# Mutating a nanobody against a phage gp6-like connector protein

The starting design is a nanobody (VHH) that lies across helices and loops of its target, a phage gp6-like head-tail connector protein from Pseudomonadota. All structures and binding effects described here are computed, not measured in a laboratory.

Target sequence: MTTVTLEEAKLHMRVDHDEEDSYILGLIAAAETHVSMFLGDGLPDPMPAPVKAAVLLLVGDLYENRERQGDRTLTESTAYSMLLAPYRSMAVL

Starting design: QVQLVESGGRLVQTGGSLRLSCAASGDLSNVTLLGWFRQAPGKEREFVAAILTRSDLTYYADSVAGRFTISRDNAKNTVALQMNSLKPEDTAIYYCAAMFKSRGGGYSDYWGQGTQVTVSS

A model of the two together, with the target as the first chain:
Amino acid sequence: MTTVTLEEAKLHMRVDHDEEDSYILGLIAAAETHVSMFLGDGLPDPMPAPVKAAVLLLVGDLYENRERQGDRTLTESTAYSMLLAPYRSMAVL
Amino acid sequence: QVQLVESGGRLVQTGGSLRLSCAASGDLSNVTLLGWFRQAPGKEREFVAAILTRSDLTYYADSVAGRFTISRDNAKNTVALQMNSLKPEDTAIYYCAAMFKSRGGGYSDYWGQGTQVTVSS
């Protein structure tokens, strides 16, 4: 299912309790879905490290911005986009 | 504002090692990723290695995993890339980058000017 673990996500978000575990798991699933759609052919299996980093950055952004802004602002970063570029199905750079 | 200056690029032979350094200055408090990217002649810039600053976990492109190591200085003003078992394919300009979350919720990148690494056969 997911290849980004709850433990990795909690380290990135600096969460040291278990009270939000199901919420964070939902954020992981949402972030993986968003990245999968951005890539166009789903998530590579096994997930490459740069794709894991991109998912974690998105989870952290969603966790901090529980309302409406998070995922679109990351793709404005050239560095973020370069994490994903080799794995996109379209050959557009 | 963040400024990044790379150093350490030079000519090395295949199988050799090289250590790159990136001096970061300015306010790093909102940096979420510190990393290295590279651009070979005629190719697009590509990811090499990164540290996610909140977790301190490191991530590497498959082409360099096991050969390169990214690290931060104790002062956290310097990011280094130790490059071992160098191959001609590693020849590129290496750029240090910082991904930064602005107050308005957007993300910006800061990039160094690059340092040339040339690996001869």
């Amino acid at each position: 299912m997911t290849t980004v673990t709850l433990e990795e996500a909690k380290l990135h978000m600096r969460v040291d309790h278990d009270e939000e575990d199901s919420y964070i798991l939902g954020l992981i699933a949402a972030a993986e879905t968003h990245v999968s759609m951005f890539l166009g052919d789903g998530l590579p299996d096994p997930m490459p490290a740069p794709v894991k980093a991109a998912v974690l950055l998105l989870v952290g952004d969603l966790y901090e911005n529980r309302e409406r802004q998070g995922d679109r602002t990351l793709t404005e970063s050239t560095a973020y986009s370069m994490l994903l570029a080799p794995y996109r199905s379209m050959a557009v750079l | 504002q963040v400024q990044l200056v790379e150093s350490g690029g030079r000519l090395v032979q295949t199988g050799g090692s090289l250590r790159l350094s990136c001096a970061a200055s300015g306010d790093l408090s909102n940096v979420t990723l510190l990393g290295w990217f590279r651009q070979a002649p005629g190719k697009e810039r590509e990811f090499v290695a990164a540290i996610l600053t909140r977790s301190d976990l490191t991530y590497y492109a498959d082409s360099v995993a096991g050969r390169f190591t990214i690290s931060r200085d104790n002062a956290k003003n310097t990011v280094a890339l130790q490059m071992n078992s160098l191959k001609p394919e590693d020849t590129a300009i290496y750029y240090c980058a910082a991904m930064f979350k602005s107050r308005g919720g957007g993300y910006s990148d800061y990039w160094g000017q690059g340092t040339q690494v040339t690996v001869s056969s």

Numbering runs sequentially along each chain, without an antibody scheme, and residues belong to the binder unless labelled as the target's.

In CDR1 and CDR2, T32, L52 and Y59 cover the helical stretch from target A49 to L57, while R54 and S55 reach target L11, H12 and R14. Framework F37, R45, F47 and W111 gather around target A79, M82 and L83. CDR3 adds packing through M99 and polar contacts through K101, Y107 and D109. Each step mutates the best design so far, called the reference, and is compared with it.

## Step 1: L to Y at position 52, G to T at 105, Y to H at 107

L52 rests against target L56 and L57, G105 grazes target T73, and Y107 hydrogen-bonds to target D61. These mutations likely disfavor complex formation strongly and are discarded. No reliable bound structure emerges, so crowding at 52 and poorer reach from 107 are only possible explanations.

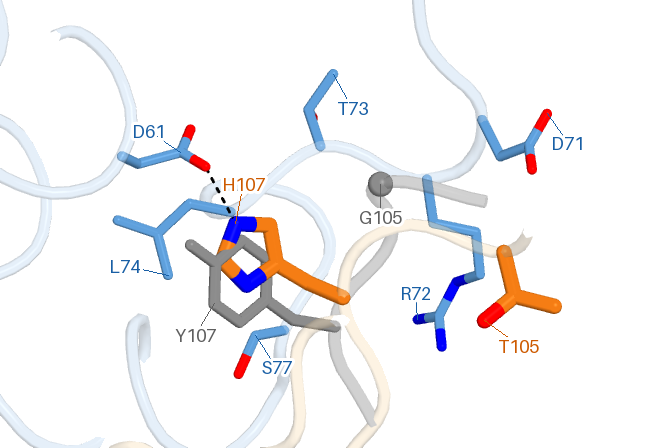
Y to H at position 107 and G to T at 105 near target D61, T73 and L74, with old side chains gray, new ones orange and target residues blue. Only one of the repeated predictions is pictured each time, with dashes for its possible hydrogen bonds; the discussion ignores those that don't recur across predictions.

## Step 2: S to G at position 55, G to V at 106

S55 lies against target L11, and G106 brushes target T73. The predicted interaction suffers, and the reference stays. Both new residues make only glancing contact, and R54 sits close to the likewise positive target R14. Lost packing and repulsion may outweigh hydrogen bonds gained elsewhere.

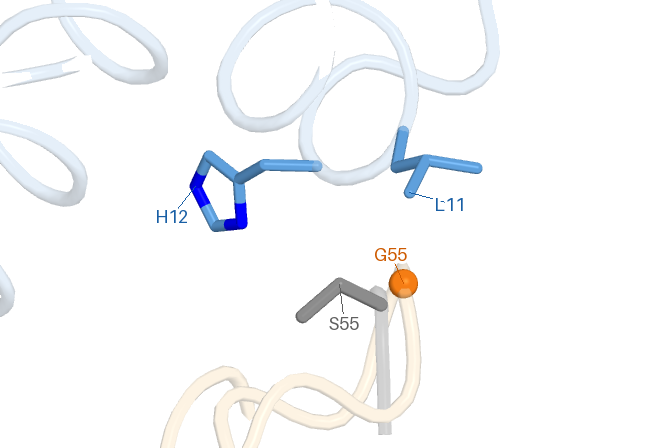
S to G at position 55, beside target L11 and H12.

## Step 3: T to V at position 32, R to G at 54, S to D at 108

T32 touches target L57, while S108 has no steady partner. R54 lies along target H12 and R14 and forms a salt bridge with target E64. Predicted binding improves, and this variant becomes the reference.

V32 still meets target L57, and D108 remains free. G54 keeps a backbone hydrogen bond to target R14, T53 adds another, and binder L57 reaches target L11. Removing a bulky positive side chain beside a target arginine may let CDR2 settle, although no mutation is tested alone.

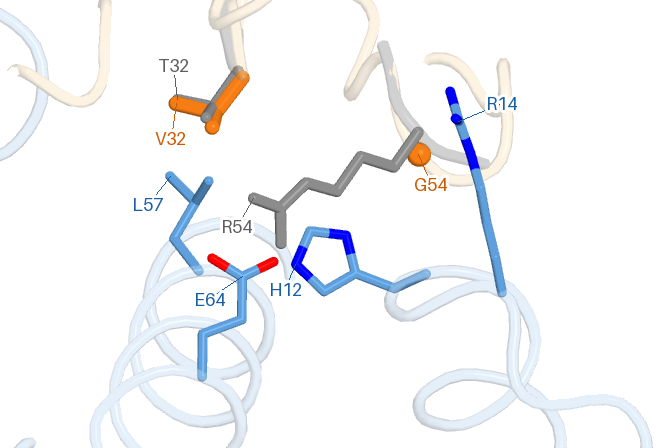
R to G at position 54 and T to V at 32, with target H12, R14, L57 and E64.

## Step 4: K to R at position 101, G to R at 104, G to N at 106

K101 pairs with target E64, while the glycines make little or no contact. The mutations likely favor complex formation, and all are carried forward.

R101 forms a salt bridge with target D61 and a hydrogen bond with target N65. The R104 backbone bonds to that of target G70, and N106 bonds to the backbone of target D71 and R72. Together they plausibly fasten CDR3 along this target loop.

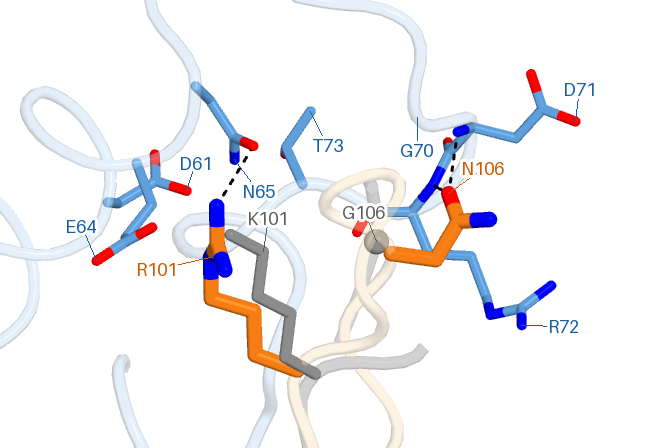
K to R at position 101 and G to N at 106, with target D61, E64, N65 and G70 to T73.

## Step 5: S to T at position 55, Y to E at 107

S55 touches target L11. Y107 bonds to target D61 and R72 and lies against target T73 and L74. The modelled interaction suffers greatly, so the reference stands. The binder cannot be placed reliably, but glutamate would remove aromatic packing and bring negative charge toward target D61.

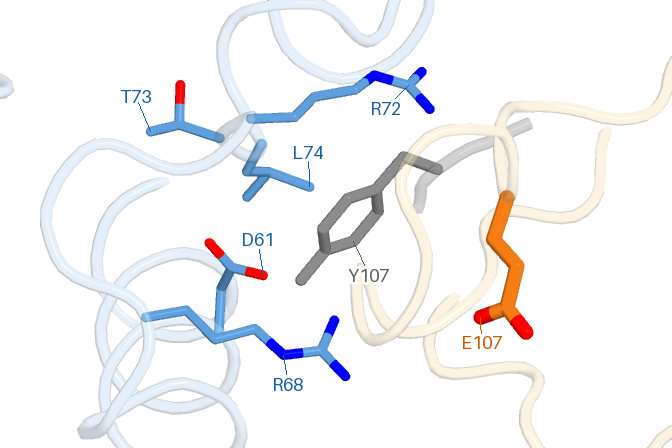
Y to E at position 107, with target D61, R72, T73 and L74.

## Step 6: G to R at position 54, N to Y at 106

G54 bonds to target R14, and N106 to target D71 and R72. Computed binding deteriorates sharply, and both mutations are dropped.

R54 regains its salt bridge with target E64, but the T53 and binder L57 contacts from step 3 disappear, supporting the idea that CDR2 fits better with glycine. Y106 leans on target R72 without asparagine's hydrogen bonds, which may add to the cost.

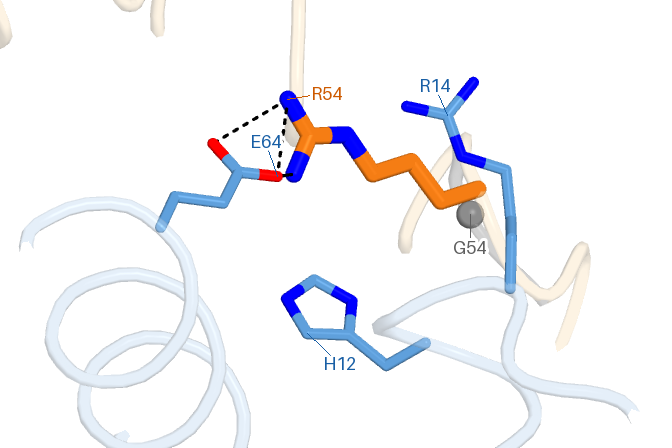
G to R at position 54, with target H12, R14 and E64.

## Step 7: Y to S at position 59, G to E at 105, N to G at 106

Y59 covers target A49, K52, A53 and L56, and G105 skims the target loop that N106 holds. This set likely disfavors complex formation strongly and is not kept.

S59 reaches only target A49 and P50, while E105 and G106 scarcely engage. The R101 salt bridge also goes, so the loss probably involves both CDR2 and CDR3.

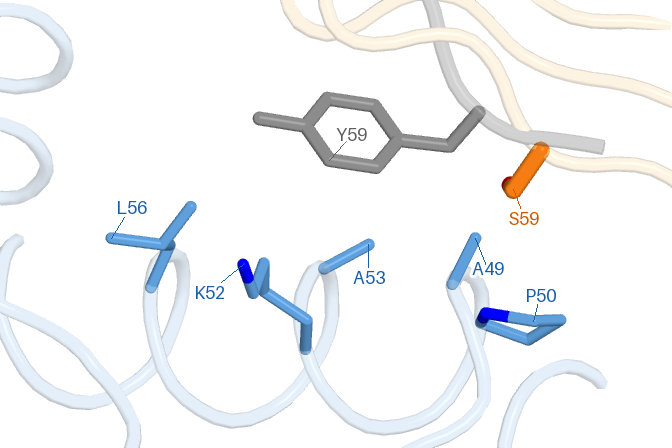
Y to S at position 59, with target A49, P50, K52, A53 and L56.

## Step 8: S to Q at position 55, R to E at 104

S55 meets target L11, and R104 shares a backbone hydrogen bond with target G70. The predicted interaction suffers badly, leaving the reference unchanged.

Q55 touches target L11 and R14, but E104 loses the backbone bond. Reversing the charge may shift CDR3, though the contacts hardly explain so large a drop.

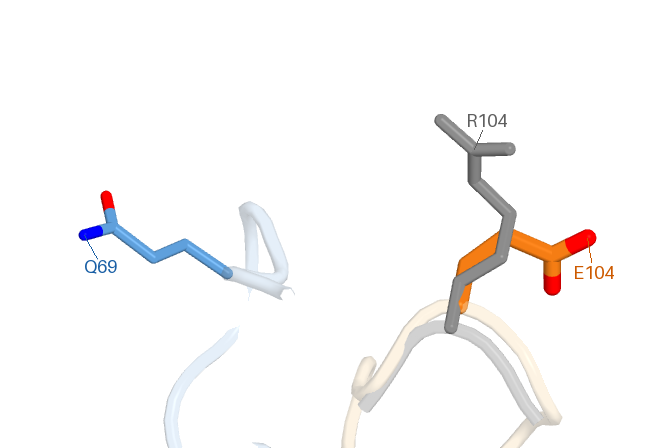
R to E at position 104, near target Q69.

## Step 9: G to E at position 54, D to A at 109

G54 bonds to target R14. D109 hydrogen-bonds to target S77 and the backbone of target T78 and A79. Modelled binding deteriorates steeply, and the pair is discarded.

There is no dependable structure to inspect. Aspartate suits the exposed backbone amides at the start of a helix, which alanine cannot satisfy, and a side chain at 54 may also hurt.

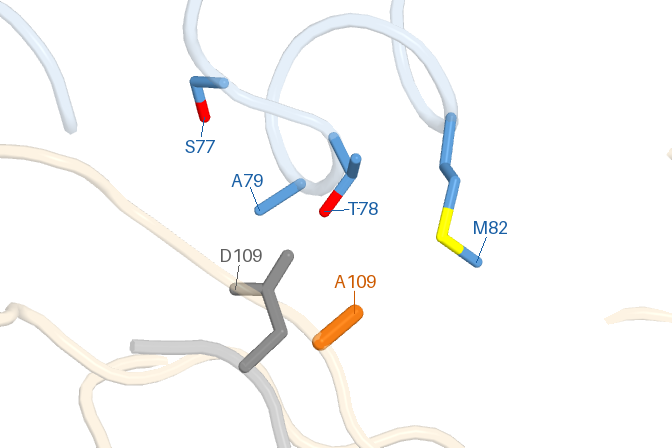
D to A at position 109, with target S77, T78 and A79.

## Step 10: G to L at position 54, G to R at 105

G54 bonds to target R14, while G105 brushes target N65, G70 and R72. The mutations likely disfavor complex formation strongly, and neither is kept.

L54 rests on target H12 and R14. R105 gains a salt bridge with target D61 and hydrogen bonds to target N65 and Q69. However, R101 loses its own bridge and T53 its bond, suggesting that the new contacts displace useful ones.

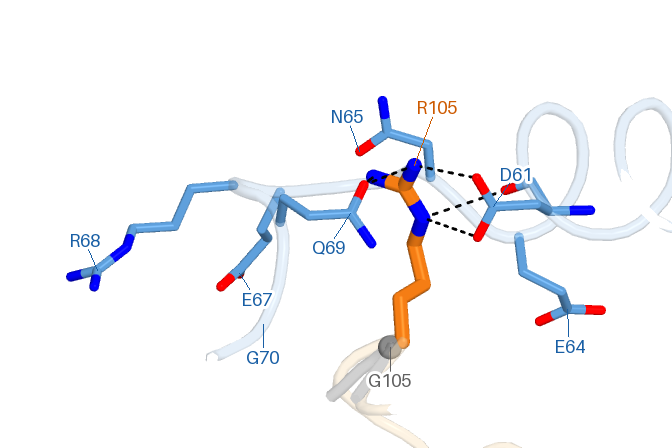
G to R at position 105, with target D61, E64, N65 and Q69.

## Step 11: R to Y at positions 101 and 103, N to V at 106

R101 engages target D61, E64 and N65, R103 has no steady partner, and N106 bonds to target D71 and R72. The predicted interaction is essentially unaffected, and the reference stays.

Y101 hydrogen-bonds to target H12 and the backbone of target L57 and D61, while Y103 and V106 make only light contact. Gains at 101 may offset the bonds lost at 106.

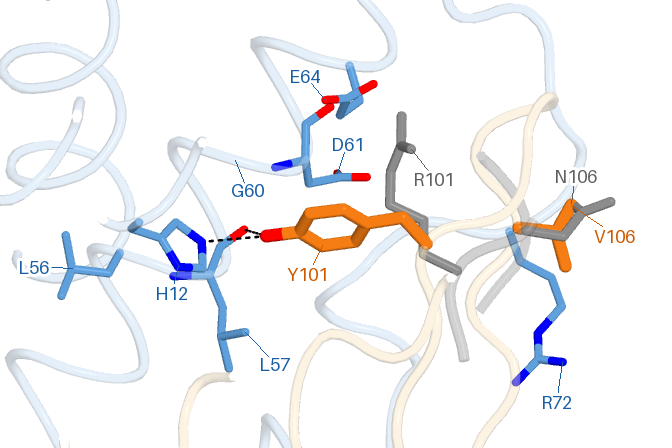
R to Y at position 101 and N to V at 106, with target H12, L57, D61 and R72.

## Step 12: N to Y at position 106, D to L at 109

N106 bonds to target D71 and R72, and D109 to target S77, T78 and A79. Computed binding falls far below that of the reference, which is retained. No trustworthy arrangement results, but leucine's inability to accept side-chain hydrogen bonds is a plausible contributor.

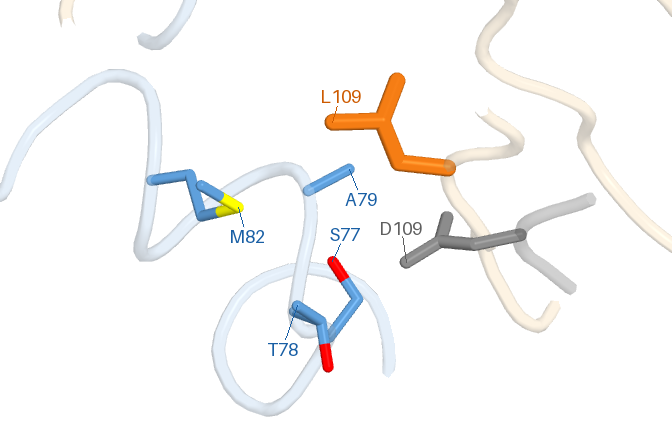
D to L at position 109, with target S77, T78 and A79.

## Step 13: S to V at position 55, G to M at 105, N to R at 106

S55 touches target L11, while G105 and N106 follow the loop around target G70. These mutations likely hinder complex formation severely and are dropped. All add bulk and might crowd the interface, but the modelled placement is too uncertain to show a cause.

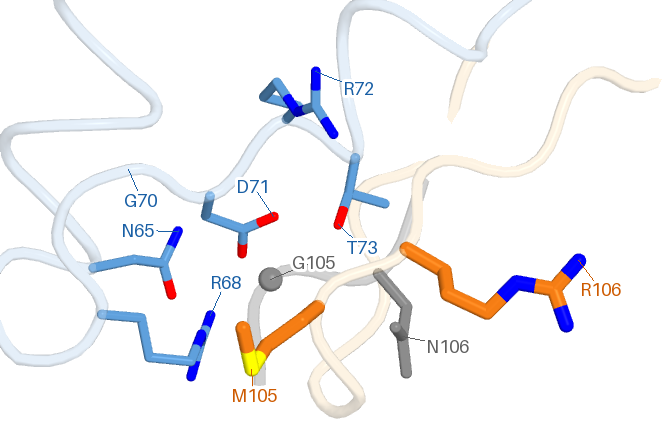
G to M at position 105 and N to R at 106, with target N65 and G70 to T73.

## Step 14: L to Y at position 57, Y to D at 107, D to N at 109

Binder L57 rests on target L11, Y107 bonds to target D61, and D109 holds target S77 to A79. The computed interaction suffers greatly, and the reference stands. The new contacts cannot be assigned, though disturbing two CDR3 anchors together could explain the loss.

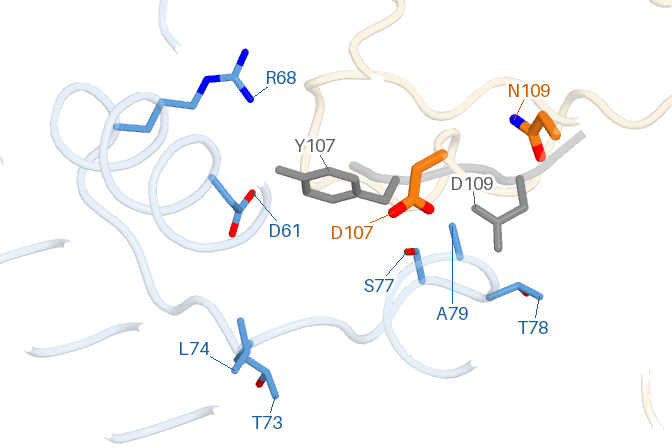
Y to D at position 107 and D to N at 109, with target D61, L74 and S77 to A79.

## Step 15: L to H at position 33, S to D at 55

L33 grazes target L57 and L83, and S55 lies against target L11. Predicted binding deteriorates sharply, so neither mutation is kept. No reliable complex emerges. Histidine might disturb the nanobody's own packing, and aspartate would put a charge beside a nonpolar target leucine.

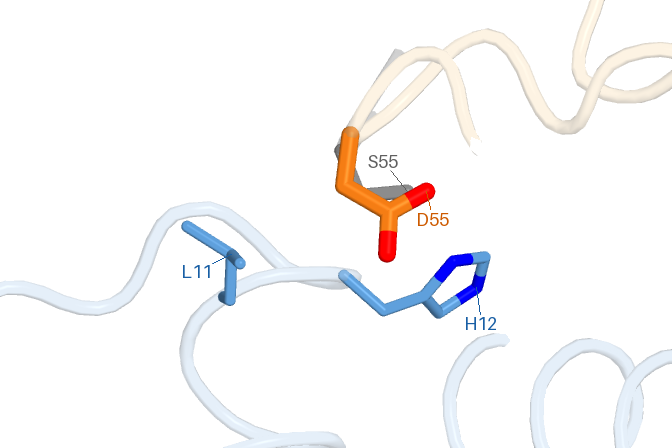
S to D at position 55, beside target L11 and H12.

## Step 16: M to L at position 99, S to D at 102

M99 nestles against target L57, L74, A79 and Y80, while S102 has no steady contact. The pair likely favors complex formation and gives the new reference.

L99 touches the target only lightly, and D102 just reaches target R72. Elsewhere, N106 gains packing against target R72, and D109 against target T78. A shorter side chain at 99 and negative charge near the target arginine may help CDR3 seat, but their effects cannot be separated.

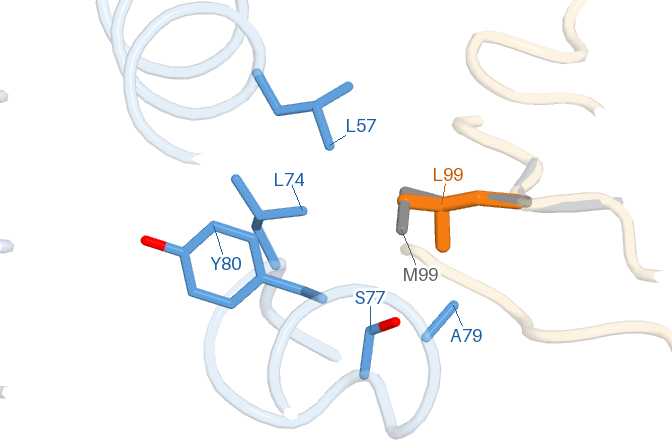
M to L at position 99, with target L57, L74, A79 and Y80.

## Step 17: R to Y at position 101, G to N at 105, D to N at 109

R101 pairs with target D61, G105 skims the target loop, and D109 bonds to target S77 and T78. The modelled interaction suffers heavily, and the reference stays. The bound geometry is uncertain. Since Y101 is tolerated in step 11, suspicion falls on losing the flexibility of G105 or the charge of D109.

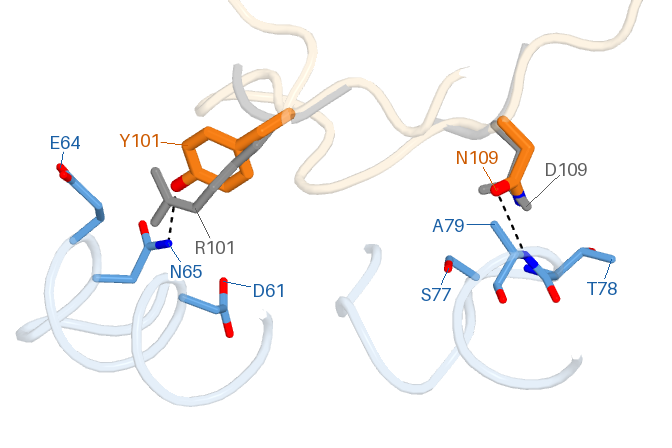
D to N at position 109 and R to Y at 101, with target D61, E64, S77 and T78.

## Step 18: Y to S at position 59, N to V at 106, D to E at 108

Y59 covers target A49, K52, A53 and L56, N106 bonds to target D71 and R72, and D108 now forms a salt bridge with target R72. Predicted binding deteriorates greatly, and the set is discarded.

S59 contacts only target A49, V106 touches target G70 without hydrogen bonds, and E108 loses the bridge. As in step 7, removing the aromatic ring probably contributes.

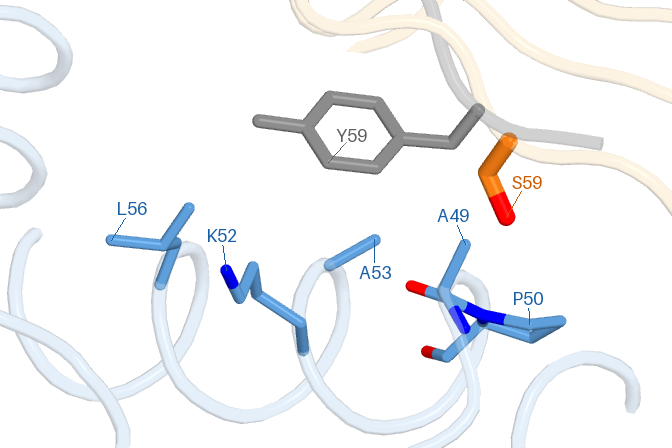
Y to S at position 59, with target A49, K52, A53 and L56.

## The final design

The best design comes from step 16 and is predicted to bind far better than the start. It carries V32, G54 and D108 from step 3, R101, R104 and N106 from step 4, and L99 and D102 from step 16.

Final sequence: QVQLVESGGRLVQTGGSLRLSCAASGDLSNVVLLGWFRQAPGKEREFVAAILTGSDLTYYADSVAGRFTISRDNAKNTVALQMNSLKPEDTAIYYCAALFRDRRGNYDDYWGQGTQVTVSS

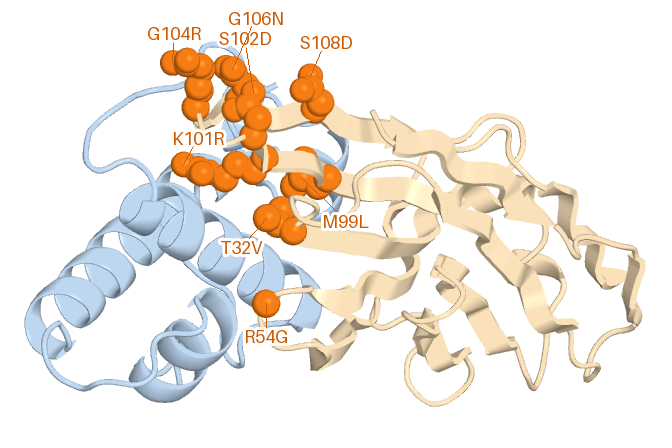
The final complex, with the target pale blue, the binder pale orange and side chains that differ from the start as orange spheres.

## What this target wants from a binder

The predictions favor nonpolar and aromatic side chains over the target's helices: V32, L52 and Y59 around target A53, L56 and L57, and F37, F47 and W111 around target A79, M82 and L83. Beside target L11 and R14, they favor a compact CDR2, with glycine at 54 and serine at 55.

In CDR3, they favor tyrosine at 107 facing target D61, aspartate at 109 at the start of a target helix, and glycine at 105. R101 complements the acidic target D61, D108 pairs with target R72, and R104 and N106 bond to the target loop's backbone. Positions 101 and 106 allow some latitude, since tyrosine and valine there are tolerated in one combination.

The predictions argue against bulk at 54 or 105, acidic residues at 104 or 107, shrinking Y59 to serine, and replacing S55 or D109. Because every mutation is tested alongside others, these preferences remain inferences.